The target is a SnoaL-like domain-containing protein from Pseudomonadota: MNDLERLSAERACEKIVKQFAIFNDLGELEKLANLFVEDGSFARPLDPENPTVGRSEILAMLEARAPRLSRHIMTNIVIDVEGPDEARGISYVSFLSTTDVEAARPVAAEAQLFVGEYHDRFVRMPEGWRLKSRKGSMTLILNS

The starting binder is a nanobody (VHH): EVQLVESGGGLVQAGGSLRLSCVASGITDSLEFMAWYRQPPGNERDWVATIAGSYTIYADSVKGRFTVSRDNAKNTLYLQMNSLEPEDTATYYCWDYQHNIWGQGTLVTVSS

Co-folded model of the target and the binder:
């Protein structure tokens, strides 16, 4: 794998990490689910040992949530390309949210700041790079 | 509509134990992310403990003495309080993260 191919794979996978957060925050849940392969898996940070398996099952789980205005901020995104069709990633996520979804902005967030991590596996499909698995975990909760 | 009702408060001597309950009604999904807060007389509301998915987290002042747990079948959050101290005297509130709803509180008084 030459340097250009490696850099392209790293950028594509990093874009997926960022898109997951953006689509989640904006309620673009079909686009979020389509970041996964058909049999992909997602373990939410709150429940790291119980992944949801399957693209359609992930979508259904996300659609069942109560409405919230949230921002997931991704930092420390490191992608390791392991081969032409395989990569792994680690990233930190920080997020704030409110249930006051109709208020004029800026709106007061709930007092909790959550910091967690994602450990990702990526595969290259004919249609591009996709998540094979994403496992979240909670590291810190700042309560005020 | 989601409602939370705390119970189990009362007067207890220092060194004693109490178990608080928080019963949720009107919820159609599990109580995945819940917390206990307390408000000492004349003071601000302080965080006590959180249960979030499989995680439990405690404030330093109660760690090792208090245990939070959940019974999803009964839609109930518990706070087991052991080795109570006069400084634990407060009104205890439960909070549901998903709906941002508070209970009305239950008073715990610890006498020396």
């Amino acid at each position: 794998m030459n340097d250009l191919e490696r850099l392209s794979a790293e950028r594509a996978c990093e874009k997926i990490v960022k898109q997951f957060a953006i689509f989640n925050d904006l309620g673009e849940l079909e686009k979020l689910a389509n970041l996964f392969v058909e049999d992909g898996s997602f373990a939410r940070p709150l429940d790291p040992e119980n992944p949801t398996v399957g693209r359609s099952e992930i979508l259904a789980m996300l659609e069942a949530r109560a409405p919230r205005l949230s921002r997931h901020i991704m930092t420390n995104i490191v992608i390791d390309v392991e081969g032409p069709d395989e990569a792994r990633g680690i990233s930190y996520v920080s997020f704030l949210s409110t249930t006051d979804v109709e208020a004029a902005r800026p709106v007061a967030a709930e007092a909790q700041l959550f910091v967690g991590e994602y450990h990702d596996r990526f595969v290259r499909m004919p249609e591009g790079w996709r998540l094979k698995s994403r496992k979240g975990s909670m590291t810190l909760i700042l309560n005020s | 509509e989601v409602q939370l009702v705390e119970s189990g408060g009362g007067l207890v001597q220092a060194g004693g134990s109490l178990r608080l309950s928080c019963v949720a009604s009107g919820i159609t999904d599990s109580l995945e992310f819940m917390a206990w807060y307390r408000q000492p007389p004349g003071n601000e509301r302080d965080w006590v403990a959180t249960i979030a998915g499989s995680y439990t987290i405690y404030a330093d002042s109660v760690k090792g003495r208090f245990t939070v747990s959940r019974d999803n079948a009964k839609n109930t959050l518990y706070l087991q309080m052991n080795s109570l101290e006069p400084e634990d005297t407060a009104t205890y509130y439960c909070w549901d993260y998903q709906h941002n709803i508070w209970g009305q509180g239950t008073l715990v008084t610890v006498s020396s």

The site is a patch of target strands, including Phe114, Gln112 and Met138, bordered by loops carrying Arg44 to Asn50, Ala66 and Arg68. The binder's CDR1 and CDR2 meet target Leu46, with binder Glu32 forming a salt bridge to target Arg44. CDR3 reaches target Arg68 and Thr99, while binder framework residues Tyr37 and Trp47 touch the strands. Numbering is sequential along each chain, rather than by an antibody scheme. All structures and binding effects here are computed and would need confirming by experiment.

The first design makes the CDR2 replacement Tyr55His, and what this does, basically, is reduce predicted binding. Tyr55 lies against target Leu46, Pro48 and Met138 and hydrogen-bonds to the Met138 backbone. With histidine, no reliable pose emerges, perhaps because a smaller, more polar ring covers this greasy patch poorly. The starting sequence remains the working design, the one on which new replacements are made.

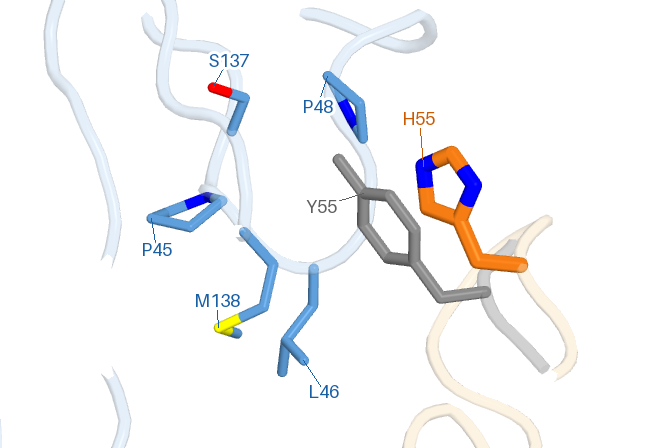
Tyr55His beside target Leu46, Pro48 and Met138, with the old side chain in gray, the new one in orange and target residues in blue. Each close-up shows one of several predicted models, with close polar atoms joined by dashes; the text goes by what most predictions agree on, which may be fewer bonds.

With the working design as the baseline, Ser54Arg in CDR2 leaves predicted affinity about level. The serine makes a backbone-to-backbone hydrogen bond with target Leu46, whereas the arginine rests on target Pro48 and forms a salt bridge with Glu49. The exchange appears even, and Ser54 stays.

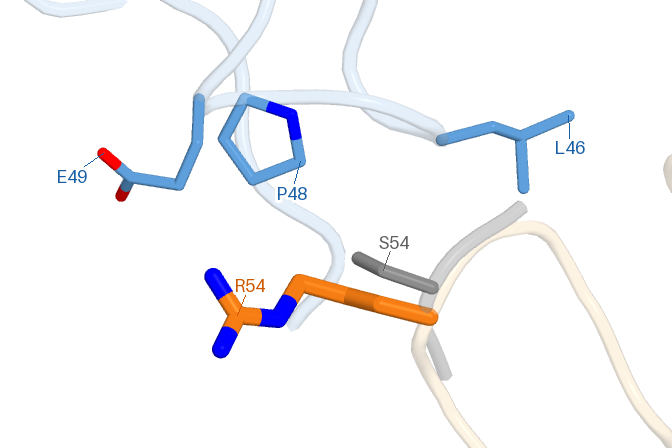
Ser54Arg with target Leu46, Pro48 and Glu49.

With Phe33Tyr in CDR1 and Gln98Glu in CDR3 installed, the nanobody is predicted to be a superior binder. Tyr33 keeps the phenylalanine's packing against target Leu46 and Phe114. Glu98 keeps the glutamine's contacts with target Ala66 and Arg68 and adds a hydrogen bond to the Ala66 backbone. Binder Trp47 and Thr50 gain hydrogen bonds to the target Ser144 backbone, while Tyr55 leaves Pro48. The added bonds may help, though neither replacement can be credited alone. Both enter the working design.

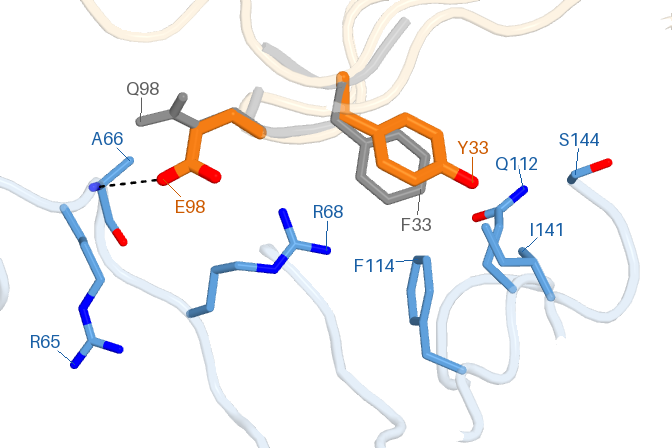
Gln98Glu and Phe33Tyr with target Ala66, Arg68 and Phe114.

In this binder, Ser30Arg in CDR1 with Thr50Ser in CDR2 reduces predicted binding. Ser30 has no steady contact, while the arginine pairs with target Asp47 and touches Asn50, but also nears the like-charged Arg44. Binder residues 47 and 50 lose their bonds to target Ser144, and Tyr55 comes off Leu46, although Tyr33 gains target Ile141. These mixed changes single out no cause, and the pair is set aside.

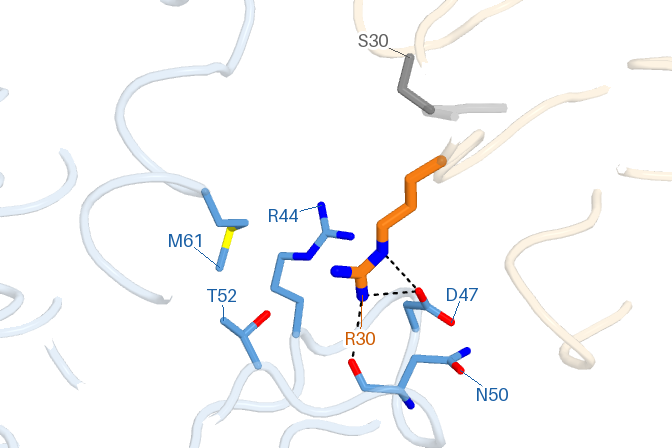
Ser30Arg with target Arg44, Asp47 and Asn50, the old binder laid onto the new pose.

What Asp29Ser, Glu98Asp and His99Tyr do together is leave predicted binding roughly as it was. Position 29, in CDR1, holds no steady contact either way. In CDR3, Tyr99 leans on target Ala64, where the histidine only grazes Thr99. The pose shifts, and Asp98 forms a salt bridge with target Arg44 as binder Glu32 loses its own. Arg44 essentially swaps partners, which may be why little changes. None of the three is kept.

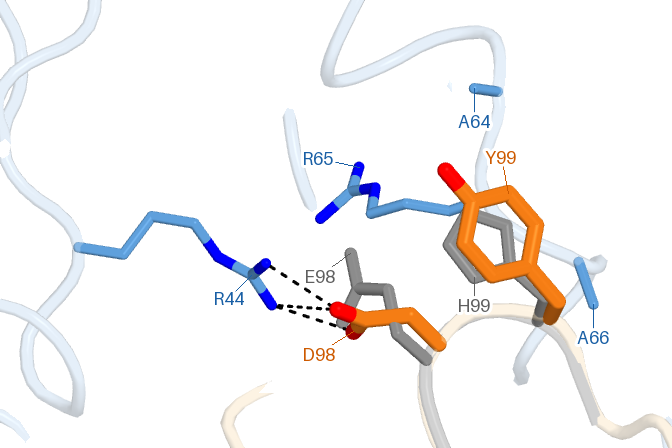
Glu98Asp and His99Tyr with target Arg44, Ala64 and Ala66, the old binder laid onto the new pose.

Against the working design, His99Ala lowers predicted affinity. The alanine loses the faint touch on target Thr99, while binder Tyr33 and Tyr55 actually gain packing. The contacts do not explain the drop, and His99 stays.

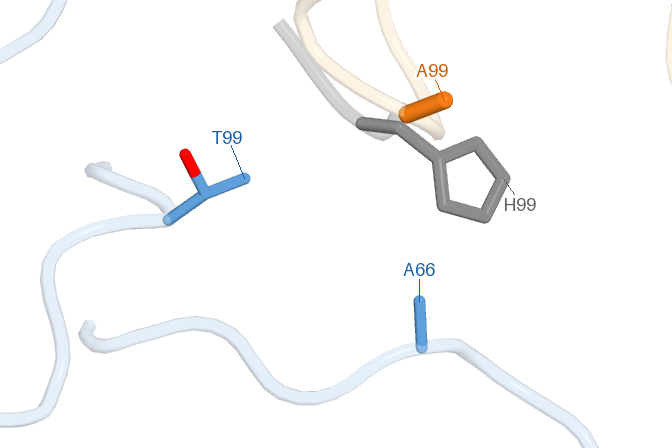
His99Ala with target Ala66 and Thr99.

With Gly53Asn installed in CDR2, the nanobody is expected to be a far inferior binder. The glycine just brushes target Leu46, and the asparagine version cannot be placed with confidence. No contacts are available to show why it fares badly in this setting, and it is not adopted.

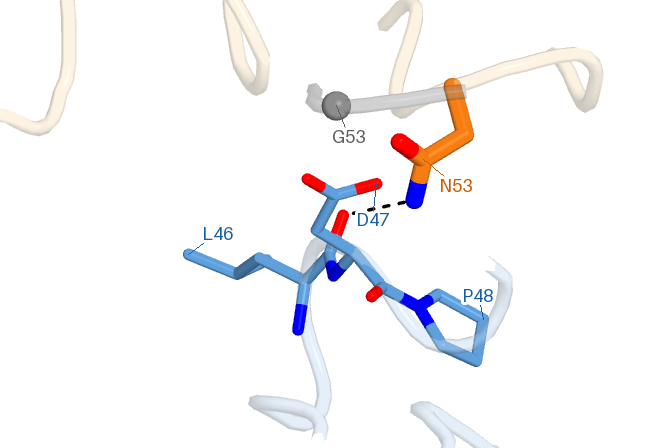
Gly53Asn with target Leu46, Asp47 and Pro48.

In this binder, Tyr33Phe, Tyr97Asn and Glu98Ser together sharply reduce predicted binding, leaving no dependable pose. Tyr97, in CDR3, packs against target Arg68 and Phe114 and hydrogen-bonds to Arg68 and Ser97, a reach that asparagine is probably too short to match. Since the starting binder docks with Phe33, suspicion falls on the CDR3 replacements, but they cannot be separated. All three are dropped.

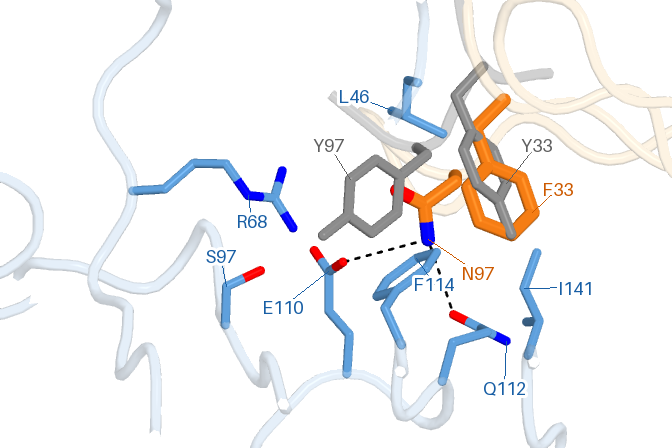
Tyr97Asn and Tyr33Phe with target Leu46, Arg68, Ser97 and Phe114.

What Tyr33Ser, Ala35Tyr and Ser54Thr do is cut predicted binding steeply, with no convincing complex. Serine removes the ring that covers target Leu46 and Phe114. Tyrosine adds bulk in CDR1 where Ala35 skims target Ser144, and threonine adds a branch beside Leu46. Lost packing or crowding could be responsible, and the working design stands.

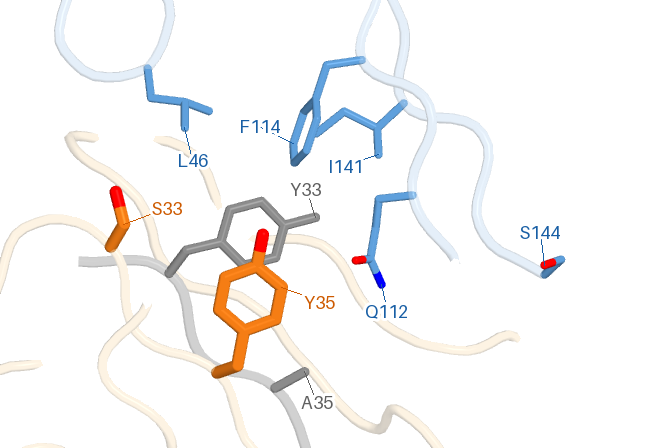
Tyr33Ser and Ala35Tyr with target Leu46, Phe114 and Ser144.

Relative to the working design, Asp29Ser alone keeps predicted affinity near baseline. The aspartate has no lasting contact and the serine only glances off target Ala64 and Ala66, so this position seems peripheral. Asp29 is retained.

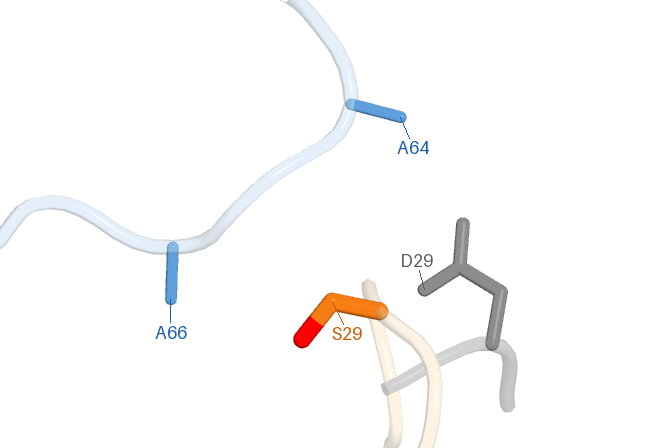
Asp29Ser with target Ala64 and Ala66, the old binder laid onto the new pose.

With His99Met installed, the nanobody is predicted to be a much poorer binder, and its pose is uncertain. Histidine's light contact with target Thr99 cannot account for this. Alanine also does worse here, while tyrosine is tolerated alongside other replacements, so a ring may help to shape CDR3. His99 remains.

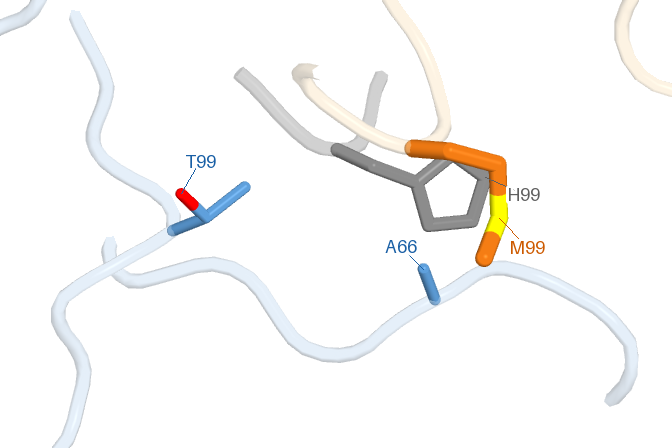
His99Met with target Ala66 and Thr99.

In this binder, Ser30Arg, Gly53Asn and Tyr55Trp together boost predicted binding. Arg30 hydrogen-bonds to the target Met61 backbone, though it lies near Arg44. Asn53 sits against target Asp47 and hydrogen-bonds to it. Trp55 gives up the tyrosine's bond to the Met138 backbone but spans target Leu46, Pro48 and Met138. Binder Tyr33 also gains target Ile141, Tyr97 gains Leu46 while losing a bond to Arg68, and Asn100 bonds to Glu110. Gly53Asn alone is strongly unfavorable, so its effect seems to depend on its companions, perhaps on the broader ring seating CDR2. All three join the working design.

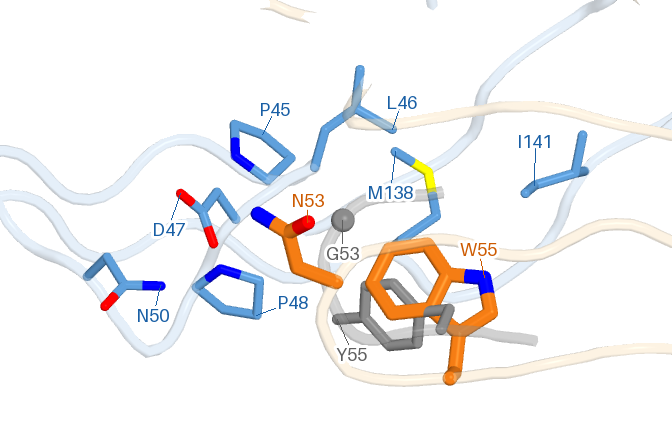
Tyr55Trp and Gly53Asn with target Leu46, Asp47, Pro48 and Met138.

What Thr50Ser does on its own is boost predicted binding. The threonine's hydrogen bond to the target Ser144 backbone disappears, the serine makes no steady contact, and binder Trp47 moves its packing from target Ser144 to Asn143. That resettling might help, but it also occurs in the unfavorable earlier pairing with Ser30Arg, so the contacts leave the gain unexplained. Ser50 is carried forward.

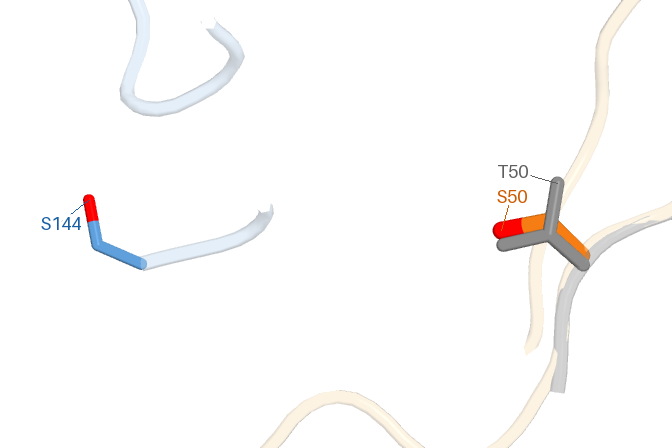
Thr50Ser with target Ser144.

With this working design as the baseline, Asn100Leu in CDR3 greatly lowers predicted affinity, and no trustworthy pose is found. The asparagine nestles against target Thr99 and Glu110 and hydrogen-bonds to both. Leucine is similar in size but its side chain cannot make those bonds, suggesting that polarity matters here. Asn100 stays.

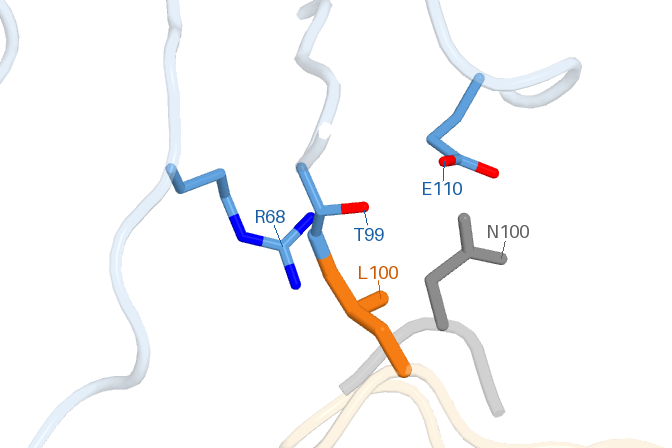
Asn100Leu with target Thr99 and Glu110.

With Tyr33Val installed, the nanobody is expected to be a far weaker binder. The tyrosine spans target Leu46, Phe114 and Ile141, whereas valine reaches only Leu46. Being hydrophobic is apparently not enough without the reach of a ring, and Tyr33 is kept.

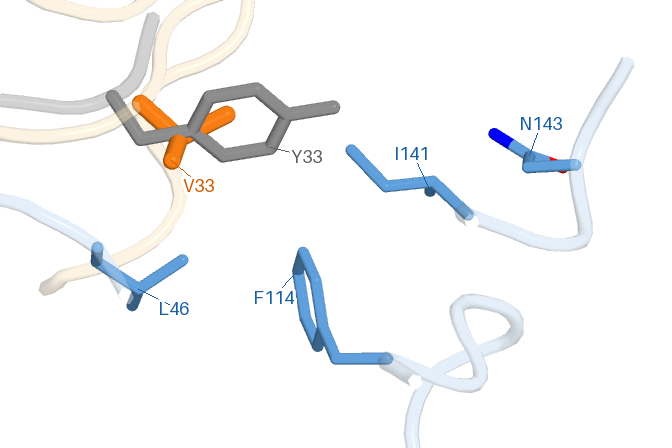
Tyr33Val with target Leu46, Phe114 and Ile141.

The best design overall carries Ser30Arg, Phe33Tyr, Thr50Ser, Gly53Asn, Tyr55Trp and Gln98Glu. It has a confidently modelled interface and is predicted to bind far better than the start: EVQLVESGGGLVQAGGSLRLSCVASGITDRLEYMAWYRQPPGNERDWVASIANSWTIYADSVKGRFTVSRDNAKNTLYLQMNSLEPEDTATYYCWDYEHNIWGQGTLVTVSS

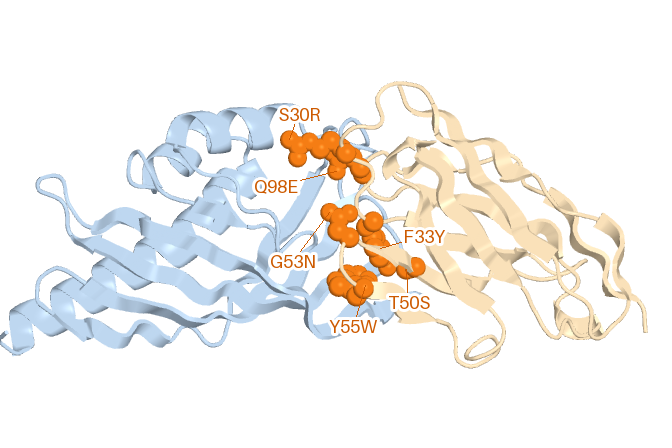
The final complex, with the target in pale blue, the binder in pale orange and side chains that differ from the start as orange spheres.

For this target, the predictions favor large aromatic side chains at binder positions 33, 55 and 97, covering the hydrophobic surface of target Leu46, Phe114, Met138 and Ile141. Around these they favor polar partners: binder Glu32 for target Arg44, Glu98 for the Ala66 backbone, and Asn100 for Thr99 and Glu110. Binder Tyr37 and Trp95 against target Gln112, and Trp47 against Asn143, complete the interface, though their alternatives are untested.

The predictions also favor histidine at binder position 99 despite its slight contact, Asn53 when accompanied by Arg30 and Trp55, and Ser50 in that same setting. They argue against shrinking the central rings, putting leucine at 100, or putting alanine or methionine at 99. A new salt bridge at the rim brings no predicted gain by itself, and a replacement's value can reverse with the residues that accompany it.